Biochemist: The target is a RelE/StbE family addiction module toxin from Bacillota: MQRKRLQNSGRIIDVKHYTVEITNEALADMEQLYDHIAYVLQAPENAMDQYNRIADAILTLDTMAERIRIMESGPERNKGMRRLLVDNYSVFFVIQGDKAIVTDVLYSASDIESRLKG

The starting minibinder is: SKRLKRAAKRIAKRLGKSSNPQYKANGKRLKRVADEIDEDEDDEEDLRRMIEMGEPVNKFAKLLLASQ

The predicted pose of the binder on its target:
């Protein structure tokens, strides 16, 4: 496990760093959410803003991944799946060693169960 | 690579339509870089160059790097 000390107001905080990875499926999810907002909802500025905010949250998993708890119910718990909420979207990821691997980005009120079960 | 060049051009086009002046400026810079991307070489140098650009290009490039 990688550990990095950060200075904060004169105190040392021991923070583990993860390598953030994203699957091709989750990348496609990111493109799909942009296309939906920009072209179906006709809101390209909102689409860019939403994409950027989700991307930023995903990249912040390098220090935040361990702080996001494993989901409490459903088959995703058995896989060690974690859910990061960004506005109305859910970013799904797992921790494997020193990696945080993002596997899905789904609209939070959608058919998440159907997408994750296959 | 062809994938990076296509993605960079797509992102630059999206940014060119932004009302945010900094996004628009960074999109213009990205378009120039995208035109110079060698489709037949690996992406390391081009991604590093994109990561050093301002928002949101740097985040797009970091996600693309994380997918490899």
């Amino acid at each position: 496990m990688q550990r990095k000390r950060l200075q904060n107001s004169g105190r040392i905080i021991d923070v583990k760093h993860y390598t953030v990875e994203i699957t091709n499926e989750a990348l496609a999810d990111m493109e799909q959410l942009y296309d939906h907002i920009a072209y179906v909802l006709q809101a390209p500025e909102n689409a860019m803003d939403q994409y950027n905010r989700i991307a930023d949250a995903i990249l912040t998993l390098d220090t935040m991944a361990e702080r996001i708890r494993i989901m409490e119910s459903g088959p995703e718990r058995n896989k060690g799946m974690r859910r990061l909420l960004v506005d109305n979207y859910s970013v799904f990821f797992v921790i494997q060693g020193d990696k945080a691997i993002v596997t899905d980005v789904l609209y939070s009120a959608s058919d998440i169960e159907s997408r994750l079960k296959g | 690579s062809k994938r990076l060049k296509r993605a960079a051009k797509r992102i630059a086009k999206r940014l060119g339509k932004s009302s945010n002046p900094q996004y628009k400026a960074n999109g213009k810079r990205l378009k120039r870089v995208a035109d110079e991307i060698d489709e037949d070489e690996d992406d390391e140098e081009d991604l590093r160059r994109m990561i050093e650009m301002g928002e949101p290009v740097n985040k797009f490039a970091k996600l693309l790097l994380a997918s490899q």

Structural biologist: Every structure and outcome here is predicted by computation rather than measured.

Biochemist: Should I worry about lysine in place of the binder's Arg10?

Structural biologist: No, predicted binding improves, making this design the incumbent. Both side chains form a salt bridge with target Glu31, so the contacts don't explain the gain.

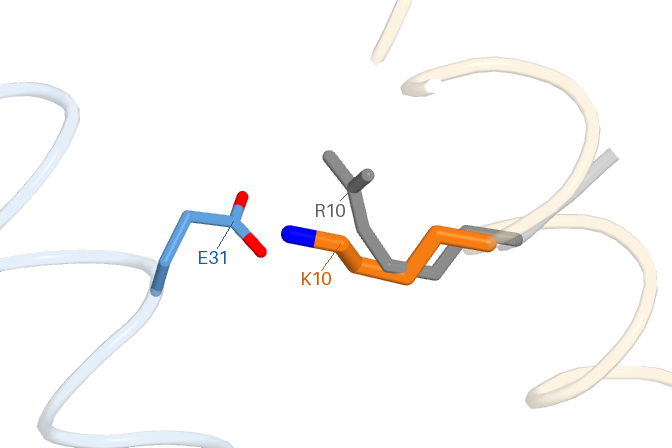
Lysine (orange) in place of Arg10 (gray), with target Glu31 (blue). Here and below, any dashes link polar atoms that lie close in one sampled model; only those that persist from model to model count as bonds in the text.

Biochemist: Good or bad for binding: tyrosine in place of Arg14?

Structural biologist: Very bad, by prediction. Arginine pairs with target Glu31 and Asp35 and rests against Tyr34. Tyrosine keeps Tyr34, reaches Ala38 and Tyr39, and hydrogen-bonds to Asp35, but that apparently cannot replace a positive charge beside two acids.

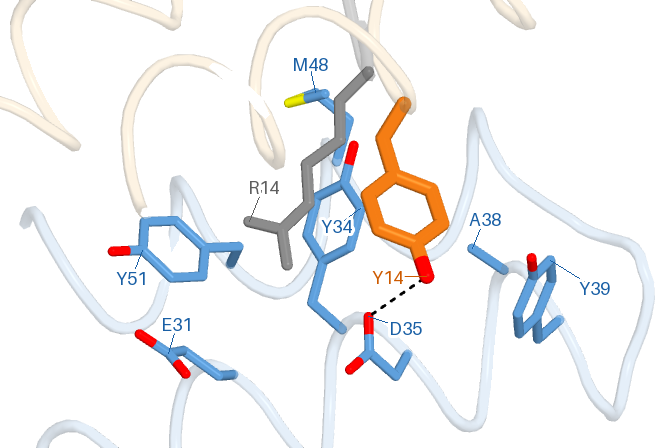
Tyrosine in place of Arg14, with target Glu31, Tyr34 and Asp35.

Biochemist: Better, worse or tie: methionine in place of Arg14, tyrosine in place of Leu15 and tryptophan in place of Lys62?

Structural biologist: Far worse, with no reliable binding pose predicted. Methionine cannot make Arg14's salt bridges, and the larger rings may fit poorly where Leu15 meets target Met48 and Lys62 meets target Leu59.

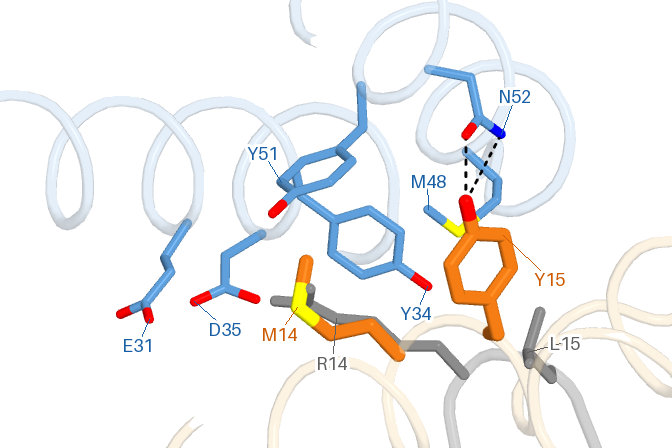
Methionine and tyrosine at binder positions 14 and 15, with target Glu31, Asp35 and Met48.

Biochemist: Stronger or weaker than the incumbent: methionine in place of Ile11, asparagine in place of Ser18 and leucine in place of Ala66?

Structural biologist: Stronger, as modelled, so all three carry forward. Ile11 has no steady contact, whereas flexible methionine reaches target Met48 and Tyr51. Binder Leu66 adds packing against target Val20 and Ile22, while Asn18 stays peripheral. Extra hydrophobic contact may help, though no edit is isolated.

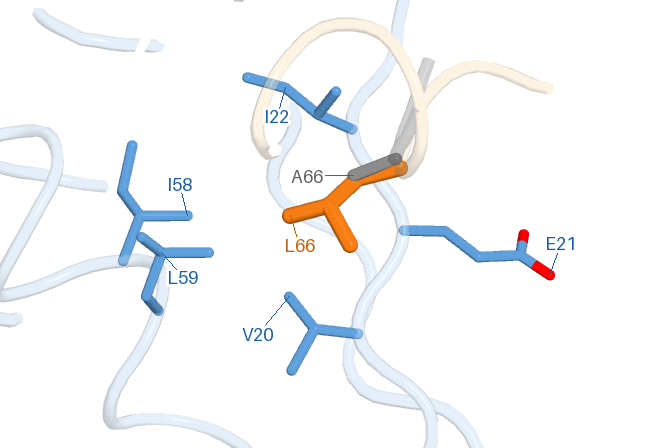
Leucine in place of Ala66, with target Val20, Glu21 and Ile22.

Biochemist: Is binding better with serine in place of Asn18, alanine in place of the binder's Glu45 and alanine in place of Leu66?

Structural biologist: Better, yes, in the prediction. This becomes the incumbent, retaining Lys10 and Met11. Two edits are reversions: Ser18 only grazes the target, and Ala66 sheds packing but keeps the backbone hydrogen bond to target Ile22. Binder position 45 has no steady contact either way. Elsewhere, binder Lys17 gains target Tyr39 and Pro44, but the cause of the improvement is unclear.

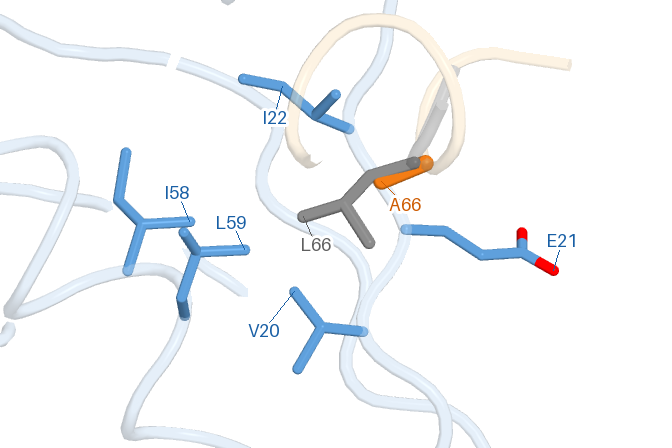
Alanine in place of Leu66, with target Val20, Glu21 and Ile22.

Biochemist: Should I worry about histidine in place of Arg14, tryptophan in place of Pro56 and aspartate in place of Lys59?

Structural biologist: Yes, predicted binding falls sharply, leaving no trustworthy pose. Mostly neutral histidine is a poor substitute in Arg14's salt bridges, and aspartate could repel Lys59's partner, target Asp56. Tryptophan may also crowd Pro56's spot against target Met48 and Asn52.

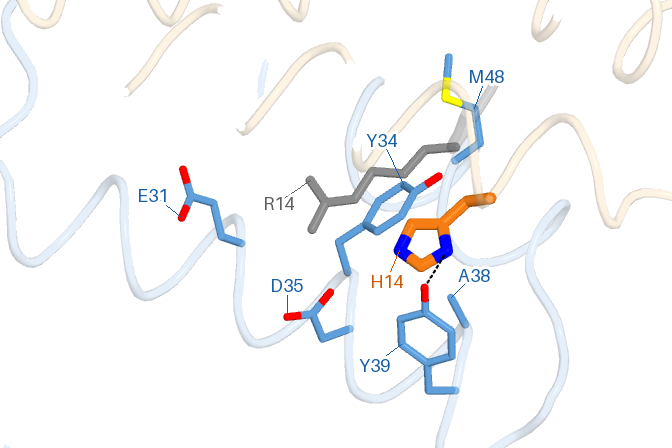
Histidine in place of Arg14, with target Glu31 and Asp35.

Biochemist: Good or bad: valine in place of Lys17, phenylalanine in place of Ser19 and arginine in place of Tyr23?

Structural biologist: Very bad, and the predicted placement is uncertain. The original residues hydrogen-bond to target Tyr39, the Glu45 backbone and Asn52, respectively. Disturbing that polar network may be the cost.

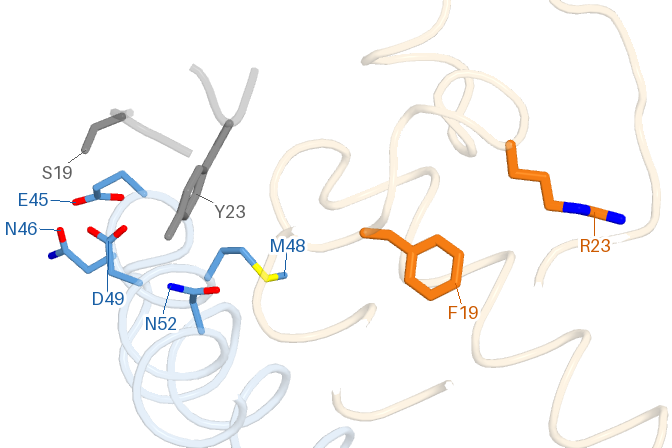
Arginine and phenylalanine at binder positions 23 and 19, overlaid on the incumbent's pose, with target Glu45, Asp49 and Asn52.

Biochemist: Better, worse or tie: glutamate in place of Met11, methionine in place of Glu55 and tryptophan in place of Phe60?

Structural biologist: Far worse, with no dependable complex predicted. Glutamate puts charge where Met11 lies against target Met48 and Tyr51, which is plausibly unfavorable. Altering Glu55's contact with target Asn52 or enlarging Phe60 could also contribute.

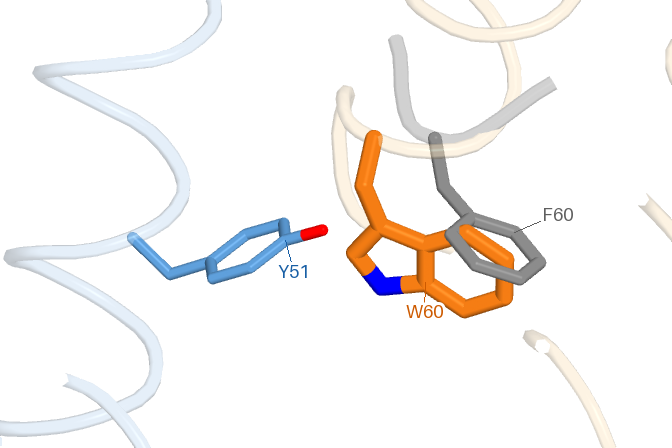
Tryptophan in place of Phe60, with target Tyr51.

Biochemist: Stronger or weaker with just leucine in place of Phe60?

Structural biologist: Weaker, as computed. Either residue only brushes target Tyr51, so local contacts explain little. Farther away, binder Lys17 loses target Tyr39 and Pro44.

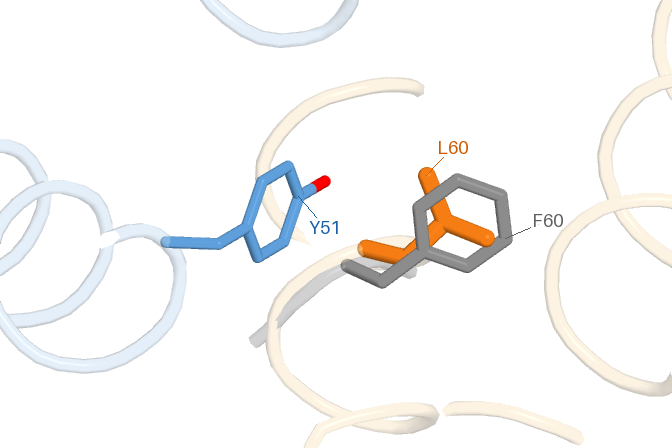
Leucine in place of Phe60, with target Tyr51.

Biochemist: Is binding better with alanine in place of Lys17, arginine in place of Tyr23 and valine in place of Phe60?

Structural biologist: No, it's predicted to be worse. Arginine gains salt bridges to target Glu45 and Asp49, and valine contacts target Tyr51. However, Lys17's contacts and Tyr23's hydrogen bond to target Asn52 disappear, perhaps outweighing those gains.

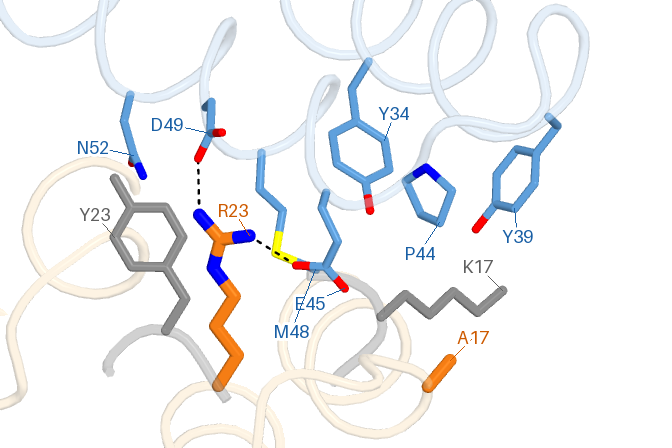
Arginine and alanine at binder positions 23 and 17, with target Tyr39, Glu45 and Asp49.

Biochemist: Should I worry about tyrosine in place of Leu63, methionine in place of Leu64 and serine in place of Ala66?

Structural biologist: Yes, expected binding is far worse, without a settled pose. Leu63 nestles against target Ala55, Ile58 and Leu59, a hydrophobic patch that may not accept a larger, more polar tyrosine. The other edits, near target Leu27 and Glu21, may share the blame.

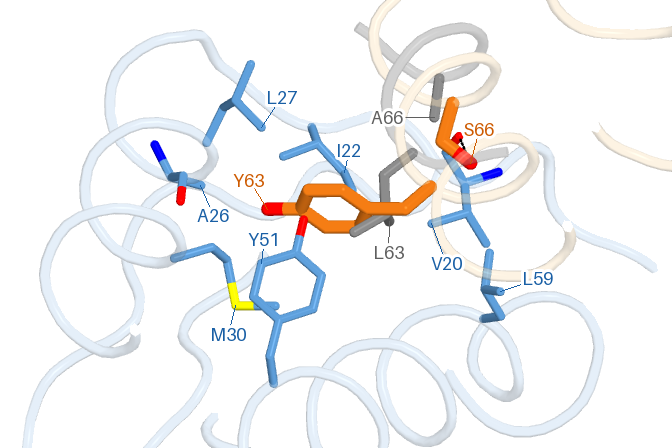
Tyrosine and serine at binder positions 63 and 66, with target Ile22, Leu27 and Leu59.

Biochemist: Good or bad: valine in place of Lys59, aspartate in place of Leu63 and phenylalanine in place of Ser67?

Structural biologist: Very bad, and no convincing arrangement is predicted. Valine cannot form a salt bridge with target Asp56, and burying aspartate in Leu63's hydrophobic site is probably costly. Phenylalanine adds bulk where Ser67 meets target Leu27.

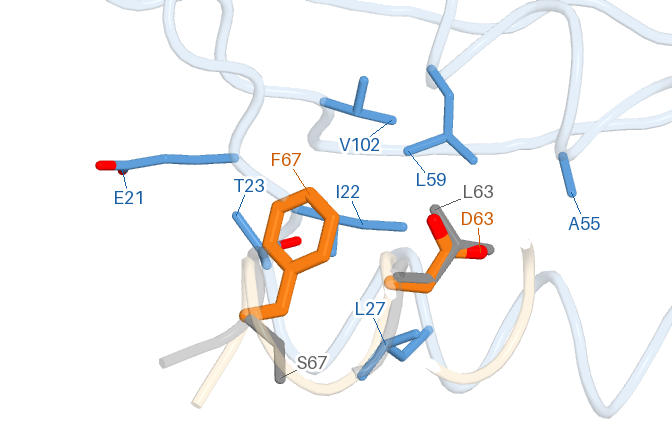
Aspartate and phenylalanine at binder positions 63 and 67, overlaid on the incumbent's pose, with target Leu27, Ala55 and Leu59.

Biochemist: Better, worse or tie: lysine in place of Glu55, asparagine in place of Phe60 and phenylalanine in place of Leu63?

Structural biologist: Far worse by prediction, with the pose unresolved. Leu63's patch may disfavor aromatic rings, but the charge reversal beside target Asn52 and the new polarity near target Tyr51 confound that reading.

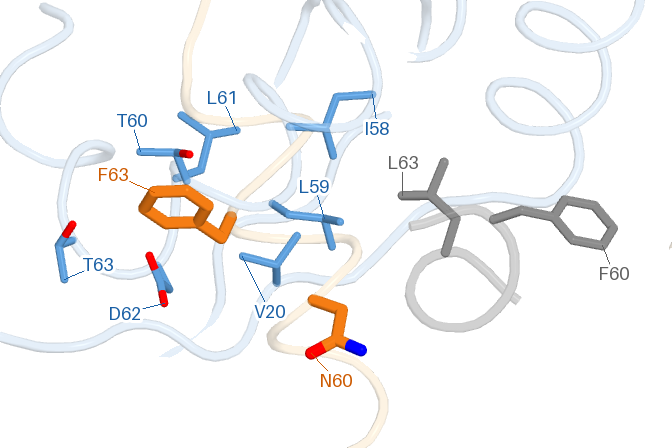
Phenylalanine and asparagine at binder positions 63 and 60, overlaid on the incumbent's pose, with target Ile58 and Leu59.

Biochemist: Stronger or weaker: methionine in place of Arg14, and threonine in place of both Lys17 and Ser19?

Structural biologist: Much weaker, as modelled. Methionine preserves packing against target Tyr34 and Met48 but loses both salt bridges, again suggesting that charge matters. The threonines also give up hydrogen bonds to target Tyr39 and Glu45.

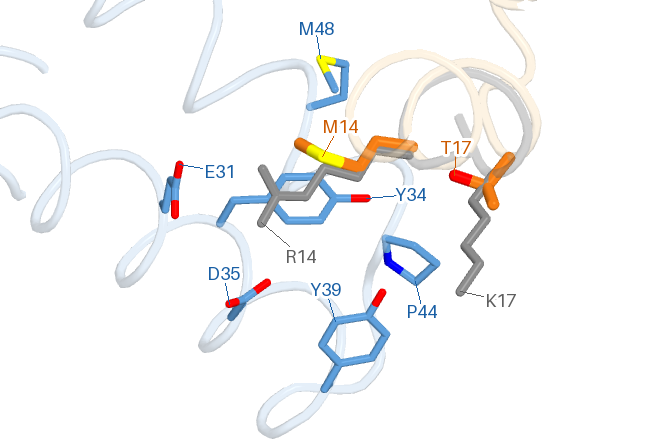
Methionine and threonine at binder positions 14 and 17, with target Glu31, Asp35 and Tyr39.

Biochemist: Is binding better with aspartate in place of Asn20, leucine in place of Met50 and leucine in place of Ala66?

Structural biologist: No, it's predicted to be far worse. Binder position 20 goes from grazing target Asp49 to engaging target Glu45, position 50 still lacks steady contact, and Leu66 adds hydrophobic packing. Meanwhile, binder Met11 and Arg14 lose target Met48, which might matter more, though the contacts give no clear explanation.

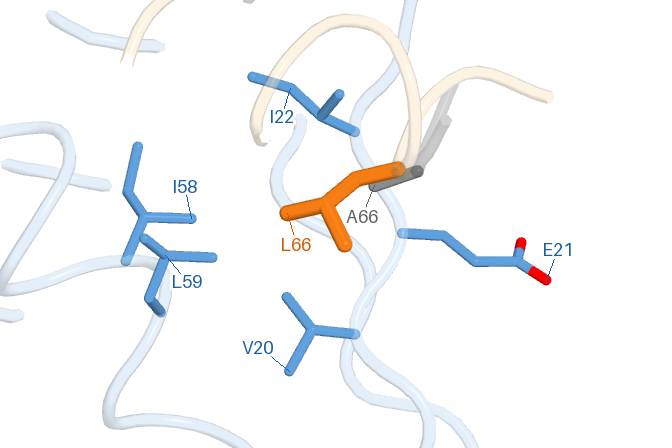
Leucine in place of Ala66, with target Val20, Ile22 and Leu59.

Biochemist: Should I worry about asparagine in place of Lys10, serine in place of Glu55 and leucine in place of Lys59?

Structural biologist: Yes, binding is predicted to worsen. Asparagine and serine make no lasting contact, while leucine touches target Asn52, formerly Glu55's partner. Losing the lysines' salt bridges to target Glu31 and Asp56 is a likely reason.

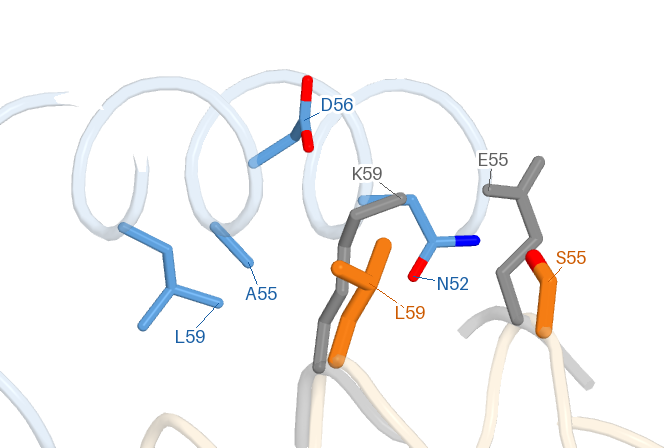
Leucine and serine at binder positions 59 and 55, with target Asn52 and Asp56.

Biochemist: Which design ranks best overall?

Structural biologist: The one with lysine in place of Arg10, methionine in place of Ile11 and alanine in place of Glu45, predicted to bind far better than the start: SKRLKRAAKKMAKRLGKSSNPQYKANGKRLKRVADEIDEDEDDEADLRRMIEMGEPVNKFAKLLLASQ

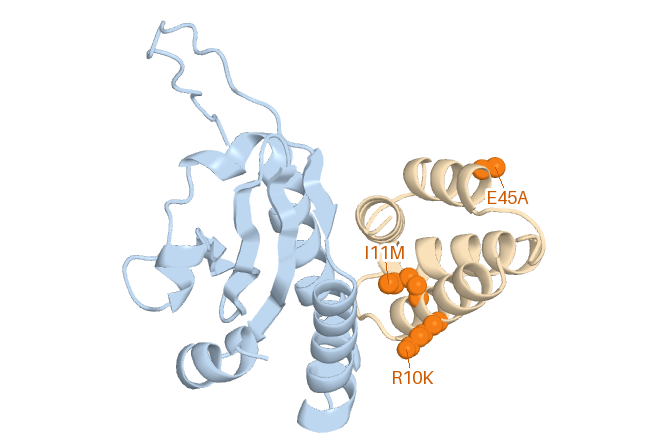
The final complex, with the target pale blue, the binder pale orange and side chains differing from the start as orange spheres.

Biochemist: What does this target want from a binder?

Structural biologist: The predictions favor positive charges facing its acids: binder Arg14 at target Glu31 and Asp35, lysine over arginine at position 10, and Lys59 at target Asp56. They favor hydrophobic binder Met11 and Leu15 against target Met48, and Leu63 against target Ala55, Ile58 and Leu59. Binder Lys17, Ser19, Tyr23 and the Ala66 backbone supply hydrogen bonds, and phenylalanine beats leucine at position 60.

They argue against removing Arg14's charge and, less certainly because the edits come in groups, against acids at binder positions 11, 59 and 63 or aromatic rings at 63.